The target is a DUF4369 domain-containing protein from Reichenbachiella.

Target sequence: MKRKIVCSACALLLSIGICAQGDPHNESGFIVTPDEVIYGDVTINVDGNDLMIRTGRHIYNWTADKVTKVAVINPETGMTEKYVSGTFGMNEQNFFFEVLSDGKIVLLYREGLKFSKYDELEYAPYYVLMDGVIHSLAQSKKEFMGLFAEHHENEMSDFIKEKGIDLKNRSDLTKAFDYYNTKFGGSESYFVTNR

Starting binder, a 90-residue minibinder: MSDDDDEDEDEDELSALSPEKVFELMMQAMNIFDRLFRRIDSGDEDVSFLFSGFGMSGKDALKILKQRWAEFLKKLAEEAQKARKEKKRR

Predicted starting complex, target first:
Amino acid sequence: MKRKIVCSACALLLSIGICAQGDPHNESGFIVTPDEVIYGDVTINVDGNDLMIRTGRHIYNWTADKVTKVAVINPETGMTEKYVSGTFGMNEQNFFFEVLSDGKIVLLYREGLKFSKYDELEYAPYYVLMDGVIHSLAQSKKEFMGLFAEHHENEMSDFIKEKGIDLKNRSDLTKAFDYYNTKFGGSESYFVTNR
Amino acid sequence: MSDDDDEDEDEDELSALSPEKVFELMMQAMNIFDRLFRRIDSGDEDVSFLFSGFGMSGKDALKILKQRWAEFLKKLAEEAQKARKEKKRR
Repeated sequence: MKRKIVCSACALLLSIGICAQGDPHNESGFIVTPDEVIYGDVTINVDGNDLMIRTGRHIYNWTADKVTKVAVINPETGMTEKYVSGTFGMNEQNFFFEVLSDGKIVLLYREGLKFSKYDELEYAPYYVLMDGVIHSLAQSKKEFMGLFAEHHENEMSDFIKEKGIDLKNRSDLTKAFDYYNTKFGGSESYFVTNR
Repeated sequence: MSDDDDEDEDEDELSALSPEKVFELMMQAMNIFDRLFRRIDSGDEDVSFLFSGFGMSGKDALKILKQRWAEFLKKLAEEAQKARKEKKRR
């Protein structure tokens, strides 16, 4: 089944792409606001917590407090760059967080929210979104394993050991959460949920 | 013209191509393919057998596949926007 799905998707994409032309430098994407979805060429400014979106001839600026979700299609990698807007800690300001893995536990990445004390921690730029709340990613292996509940802790520990997961590495962390979210997370998705 | 021509009770007969449905499908597809491409890039998934019939290296074929996926998402987003615009004009 998995192999048949991959075969069909790849064949479809190659067939569609035979007629594709050009290499536009625009980044297509969309933003989700509380009221609507707006499609256009998105340029996100994560550090400044705003974005610009071109819709036809018009360019609009949106701030993180007005947007819930952002997707930018990266033409170089074929990946989507996904972002959510949220608050962290005692700060009432909304920030954009990059979504590294979507599912029951959403792995997030954001530089610049934790200063000297927190930036010295091995998980400083990583967060998790659980039950609508953004938390710092755990600072120790024990706290990290606690994220996966007692029913899945052993399987996650085996996966981490088998694959040599480095808890300080963005790609390795993403792999660990992809494994959890696909194997134990059911069909949950924060990014797909309409809002 | 009447707004009643777009009755919700007929959606079982219509293709589910509402802007909301297209958005949901697009988001689901993005998650699936992003995970797939990450697995391929990391070496956890081997898809080289799919590209042997195209007379190109697996690396080149993968690059083309990713590029075509991005173009497909762009076209799908554009069609969703057009459908949303037409719905508002009714």

Every structure and effect described here came from computational prediction, and none was measured.

## Step 1: Val47, Phe51 and Glu78

The binder received alanine in place of Val47, leucine in place of Phe51 and lysine in place of Glu78. Val47, in a loop, had grazed the target's Val6, Phe51 in helix 3 had rested on its Leu14, and Glu78 had no lasting contact.

The predicted effect on binding was negative, so the starting design remained the parent sequence. None of the new residues kept hold of the target, and the binder shifted. Shrinking two hydrophobic side chains may have loosened its fit against the target's N-terminal helix.

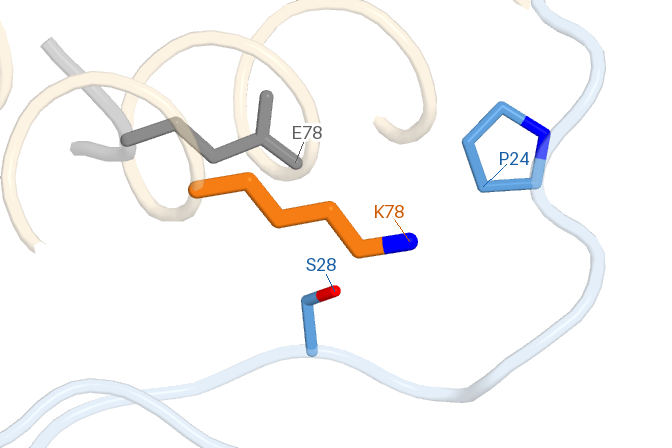
Lysine in place of Glu78 with target Pro24 and Ser28, showing the old side chain in gray, the new one in orange and the target's residues in blue. These views use one predicted model apiece and draw its polar contacts as dashes; only those that persist from model to model count as bonds in the text.

## Step 2: Met27, Asn31 and Arg84

This step put glutamine in place of Met27, histidine in place of Asn31 and asparagine in place of Arg84. On helix 2, Met27 had touched target Phe30, Phe191 and Val192, and Asn31 had hydrogen-bonded to target Asp102 and Ser189. Arg84, on helix 4, had lain against target Glu36.

The variant was flagged as probably tighter and became the parent sequence. Gln27 hydrogen-bonded to target Lys69 and still touched Val192. His31 sat against target Asp102 and Ser189 and bonded to the backbone of Glu188, while Asn84 only brushed target Val37 and Tyr39. The new polar contacts from helix 2 could explain the gain, though no mutation was isolated.

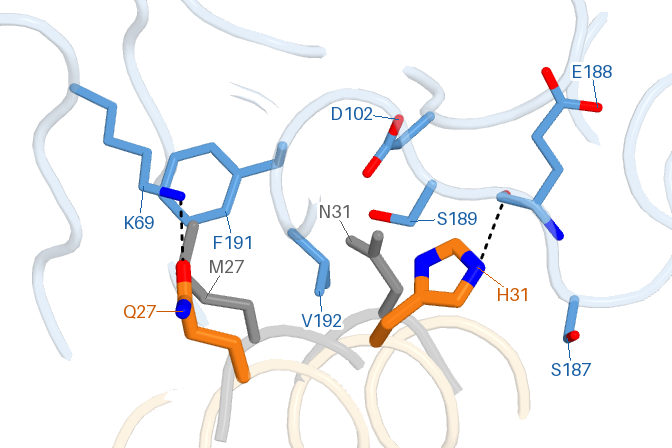
Histidine in place of Asn31 and glutamine in place of Met27, with target Lys69, Asp102, Glu188, Ser189 and Val192.

## Step 3: Asp4, His31 and Arg68

Next came glutamate in place of Asp4, glutamine in place of His31 and lysine in place of Arg68. Asp4 had no stable partner, His31 had met target Asp102, Glu188 and Ser189, and Arg68 had touched target Gly17.

The binder was expected to grip far more loosely, and the mutations were dropped. No reliable complex emerged to inspect. Positions 31 and 68 were the likelier causes, since both lay at the interface.

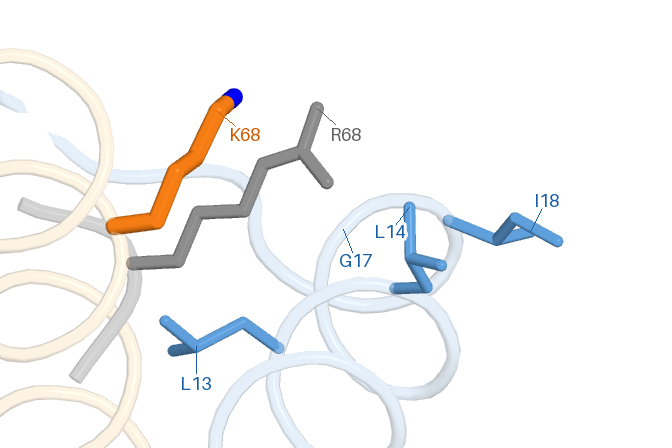
Lysine in place of Arg68, with target Leu13, Leu14, Gly17 and Ile18.

## Step 4: Asp8, Phe23 and Lys66

The mutations were glutamate in place of Asp8, histidine in place of Phe23 and glutamate in place of Lys66. Asp8 had made no regular contact. Phe23 had nestled among target Phe30, Val32, Val37 and Tyr39, and Lys66 had lain along target Thr77 and Gly78.

Computed affinity fell sharply relative to the parent sequence, which was kept. The binder could not be placed with confidence. A polar ring in a hydrophobic patch and a charge reversal at position 66 were both plausible causes.

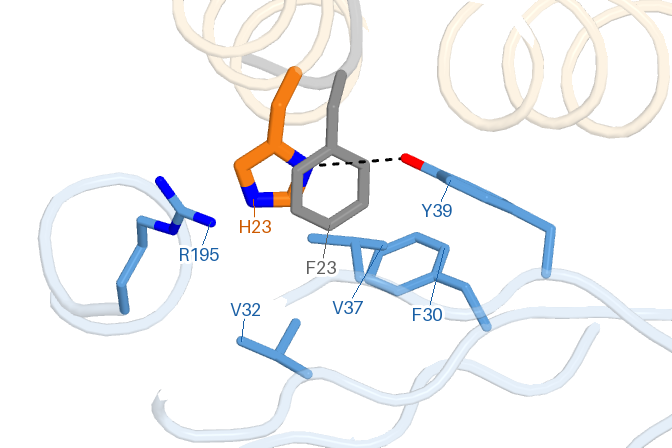
Histidine in place of Phe23, with target Phe30, Val32, Val37 and Tyr39.

## Step 5: Gln27, Ala77 and Ala80

Here the binder took asparagine in place of Gln27, arginine in place of Ala77 and asparagine in place of Ala80. Gln27 had reached target Lys69 and Val192, and both alanines had sat against target Tyr39.

Together these badly impaired predicted binding and were discarded. With no dependable structure, I could only infer that Asn27 was too short to reach the lysine, or that larger polar side chains crowded the tyrosine.

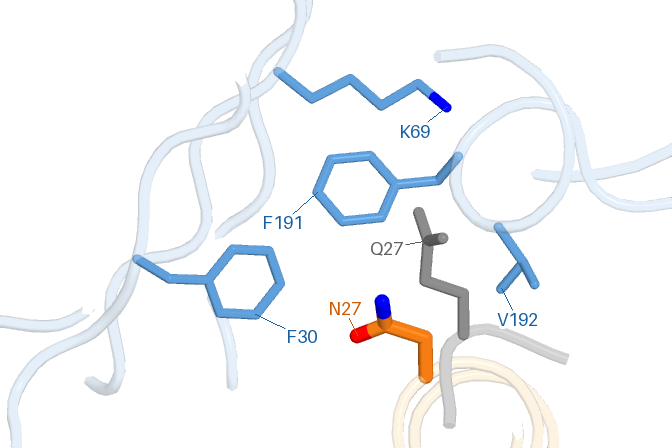
Asparagine in place of Gln27, with target Phe30, Lys69, Phe191 and Val192.

## Step 6: Lys66

This step tried arginine in place of Lys66, the helix 4 residue beside target Thr77 and Gly78.

Modelled affinity was diminished, so the lysine stayed. Arg66 touched target Gly78 and Met79 and hydrogen-bonded to the Gly78 backbone. However, the binder moved, parting its Leu73 from target Ile73 and its Ala80 from target Tyr39. The bulkier tip apparently won a local bond at the expense of packing further along the helix.

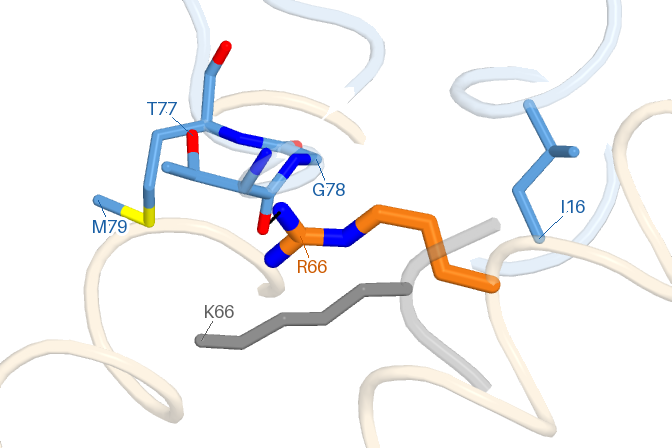
Arginine in place of Lys66, with target Thr77, Gly78 and Met79.

## Step 7: Phe37, Leu50 and Lys88

The variant carried leucine in place of Phe37, valine in place of Leu50 and valine in place of Lys88. Phe37 had covered target Gly78 and Met79, Leu50 had touched target Cys10, and Lys88 had formed a salt bridge with target Glu36.

The predicted effect was strongly negative, and the parent sequence stood. Leu37 reached only Met79, Val50 met target Cys7 instead of Cys10, and Val88 lost the target altogether. Thinner packing and the missing charge pair may both have mattered.

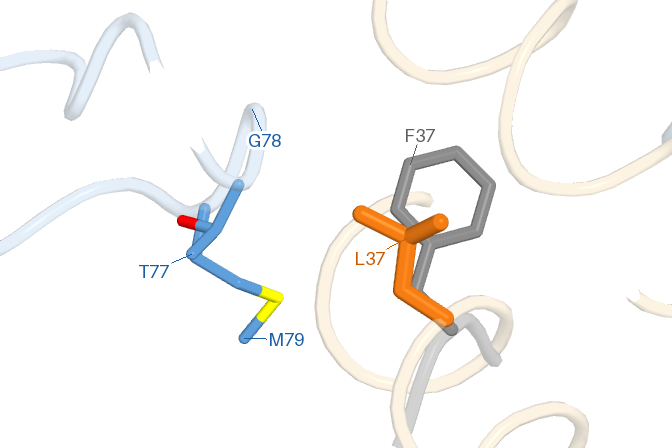
Leucine in place of Phe37, with target Thr77, Gly78 and Met79.

## Step 8: His31

Glutamine in place of His31 was now tried alone. The histidine had leaned on target Asp102 and Ser189 and bonded to the Glu188 backbone.

This variant came out as probably much looser and was set aside. Gln31 managed only a hydrogen bond to Ser189, and the bonds from binder Gln27 to target Lys69 and from binder Arg35 to target Gly186 disappeared. The rigid ring seemed to seat this part of helix 2 better than a long, flexible amide. This mutation alone might have accounted for step 3.

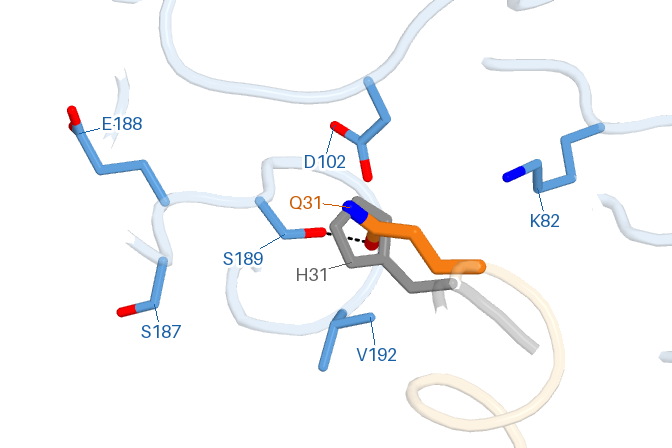
Glutamine in place of His31, with target Asp102, Glu188 and Ser189.

## Step 9: Asp34

The single mutation was asparagine in place of Asp34 on helix 2. The aspartate had touched target Met79 and Thr80, hydrogen-bonded to the Thr80 backbone and formed a salt bridge with target Lys82.

The binder was predicted to grip more tightly, and this became the parent sequence. Asn34 gave up the salt bridge but kept the other contacts, while binder Gln27 gained target Phe30 and binder Arg38 regained target Thr174. Taking a charged group out of water is costly, so a neutral amide of the same shape may have suited this spot better.

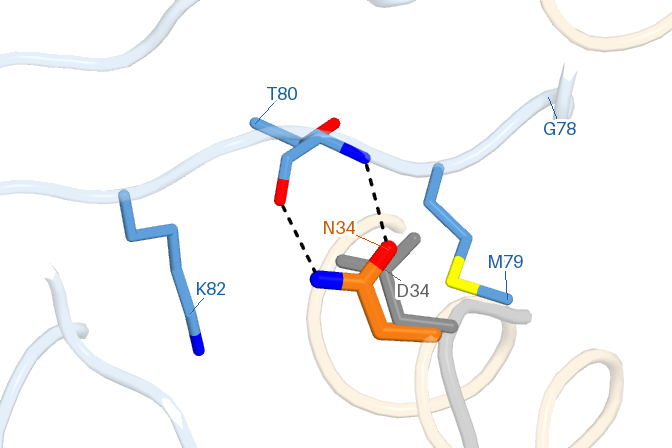
Asparagine in place of Asp34, with target Met79, Thr80 and Lys82.

## Step 10: Leu73

This step put glutamine in place of the binder's Leu73, which had rested against the target's Ile73.

In silico, affinity declined steeply, so leucine was retained. No trustworthy binding arrangement was found. An isoleucine side chain offers an amide nothing to bond with, so this site probably needed a hydrophobic partner.

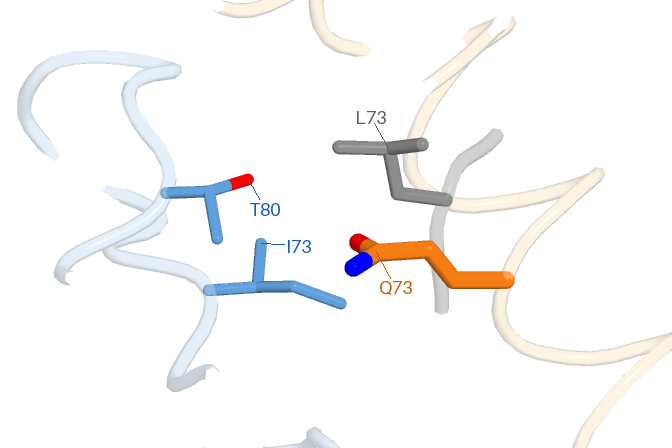
Glutamine in place of Leu73, laid onto the earlier design's pose, with target Ile73 and Thr80.

## Step 11: Phe23

The binder received leucine in place of Phe23, whose ring had spanned target Phe30, Val32, Val37 and Tyr39.

The mutation severely impaired modelled binding and was not kept. The binder's position became uncertain. Since leucine is also hydrophobic, the patch likely needed a large, flat, nonpolar ring, which would fit the histidine result in step 4 too.

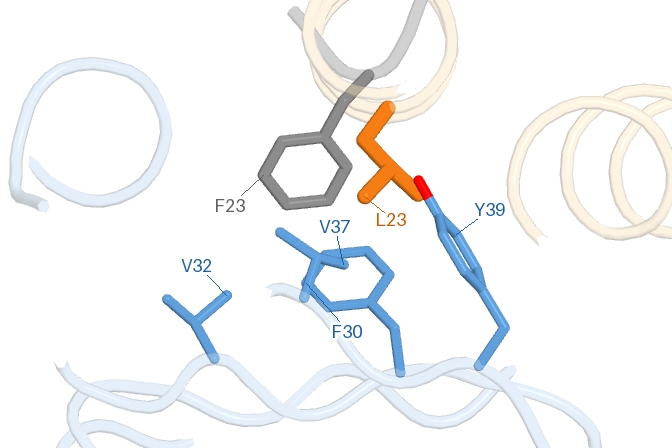
Leucine in place of Phe23, laid onto the earlier design's pose, with target Phe30, Val32, Val37 and Tyr39.

## Step 12: Gln28, Phe54 and Ala80

The mutations were histidine in place of Gln28, isoleucine in place of Phe54 and serine in place of Ala80. Gln28 had skimmed target Val192, Phe54 had no consistent contact in the parent sequence, and Ala80 had touched target Tyr39.

Predicted affinity was greatly diminished, and all three were dropped. His28 settled against Val192, Ile54 stayed clear of the target and Ser80 still met Tyr39. Binder Gln27 lost target Phe30, but the contacts did not explain so large a fall.

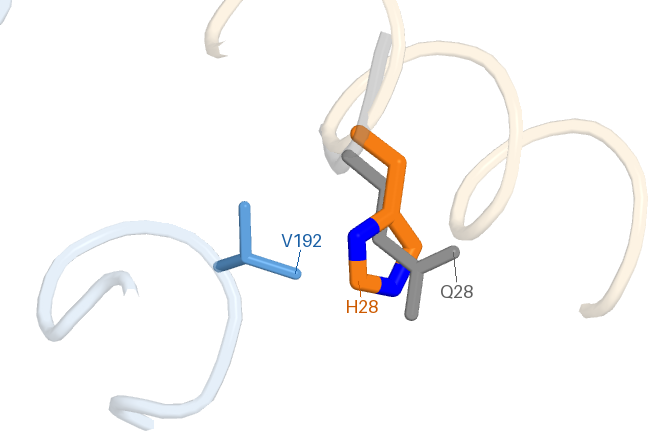
Histidine in place of Gln28, with target Val192.

## Step 13: Glu24, Arg35 and Gln81

This variant had phenylalanine in place of Glu24, glutamate in place of Arg35 and valine in place of Gln81. Glu24 had no fixed partner, Arg35 had bonded to the backbones of target Asp102 and Gly186, and Gln81 had lain on target Tyr39.

The computed effect was strongly negative, leaving the parent sequence unchanged. There was no credible complex. One suspect was Glu35, which could not donate arginine's hydrogen bonds and brought negative charge near target Asp102 and Asp178.

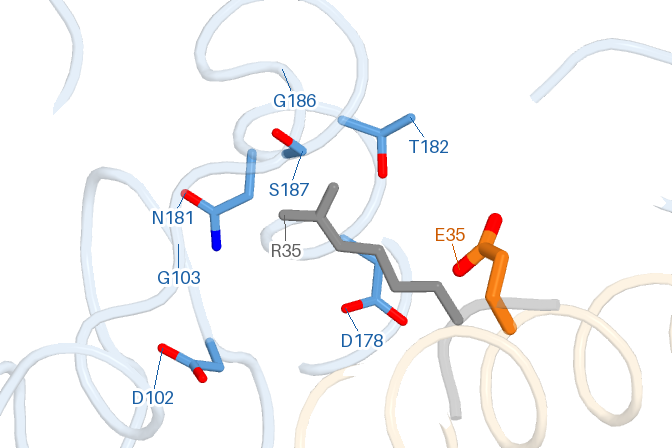
Glutamate in place of Arg35, laid onto the earlier design's pose, with target Asp102, Asp178 and Gly186.

## Step 14: Lys66

Next was alanine in place of Lys66, whose only contact in the parent sequence was target Thr77.

The prediction marked it as probably far looser, so lysine stayed. The binder found no convincing placement, which one lost contact hardly explained. Taken with the arginine and glutamate variants, this suggested that lysine's slender shape, perhaps along with its charge, mattered.

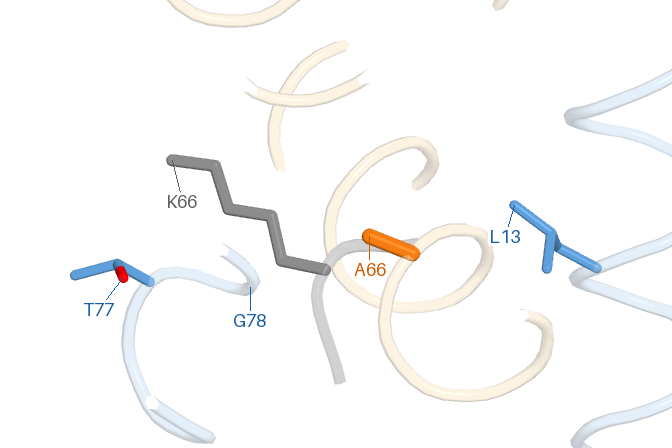
Alanine in place of Lys66, laid onto the earlier design's pose, with target Leu13, Thr77 and Gly78.

## Step 15: Lys74, Ala77 and Asn84

Helix 4 received methionine in place of Lys74, valine in place of Ala77 and glutamine in place of Asn84. Lys74 had touched target Ser28. Ala77 now only grazed target Tyr39, and Asn84 lightly met target Val37 and Tyr39.

The binder was expected to hold on more tightly, and it became the parent sequence. Met74 touched target Ser28 and Ile73, and Val77 touched target Gly29 and Tyr39. Gln84 lay against Tyr39 and hydrogen-bonded to the Val37 backbone. Added hydrophobic surface and a longer amide probably filled gaps along the target's strands, though their shares could not be separated.

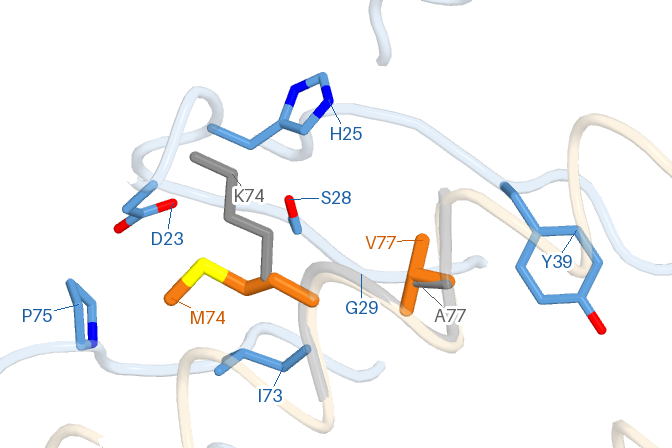
Methionine in place of Lys74 and valine in place of Ala77, with target Ser28, Gly29, Tyr39 and Ile73.

## Step 16: Phe23, Val47 and Leu76

This step combined leucine in place of Phe23, alanine in place of Val47 and methionine in place of Leu76. Phe23 had still engaged target Phe30, Val32, Val37 and Tyr39, while the other two made no persistent contact.

Computed affinity dropped far below that of the parent sequence, which was kept. No well-defined complex formed. Leu23 had done similar damage alone in step 11, so the result said little about the other mutations.

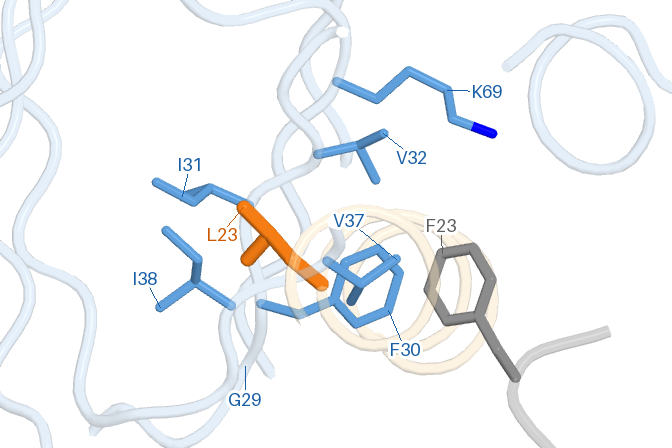
Leucine in place of Phe23, laid onto the earlier design's pose, with target Phe30, Val32 and Val37.

## Step 17: Phe37

The mutation was tyrosine in place of Phe37, the helix 2 ring lying over target Gly78 and Met79.

It impaired predicted binding and was not adopted. Tyr37 touched target Thr77 and Met79. Further along the helix, Gln27, His31 and Arg35 lost contacts with target Lys69, Ser189 and Asp102, respectively. The added hydroxyl may have nudged the helix out of place.

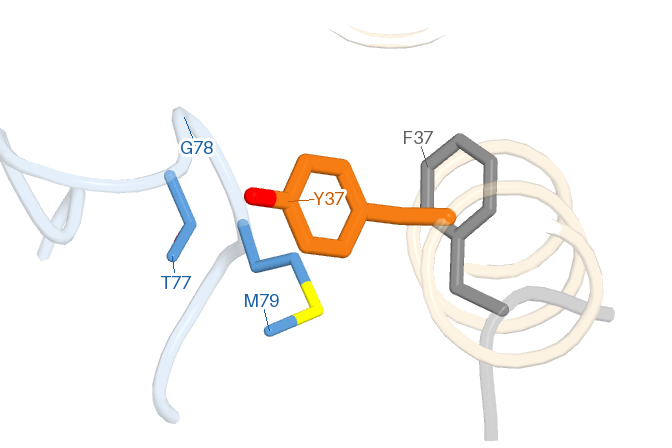
Tyrosine in place of Phe37, with target Thr77, Gly78 and Met79.

## The best design and what the predictions favored

The best design came from step 15 and carried Gln27, His31, Asn34, Met74, Val77 and Gln84. Its modelled interface was confident, and its predicted binding was far better than the starting binder's.

Final sequence: MSDDDDEDEDEDELSALSPEKVFELMQQAMHIFNRLFRRIDSGDEDVSFLFSGFGMSGKDALKILKQRWAEFLMKLVEEAQKAQKEKKRR

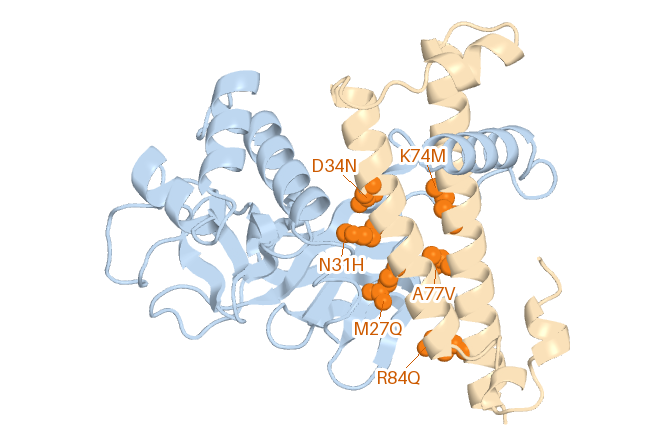
The whole final complex, with the target pale blue, the binder pale orange and the side chains that differ from the start as orange spheres.

Single mutations gave the firmest evidence. The predictions favored phenylalanine at binder position 23 for the target's patch around Phe30 and Tyr39, and hydrophobic leucine at 73 against target Ile73. They preferred histidine to glutamine at 31, beside target Asp102 and Ser189, and neutral asparagine to aspartate at 34, on target Thr80. Along the target's Thr77 to Met79, they favored phenylalanine at 37 and lysine at 66.

Grouped mutations gave softer support to Gln27 for target Lys69, Arg35 for the acidic area around target Asp102, and Met74, Val77 and Gln84 along the target's strands. The binder's Phe49, Leu50, Phe51 and Leu65 also supplied hydrophobic cover for the target's N-terminal helix.

The predictions argued against shrinking the hydrophobic contacts or making them polar, and against reversing the charge at 35 or 66. They also disfavored extra bulk at 37 or 66, where a new local contact came with losses elsewhere.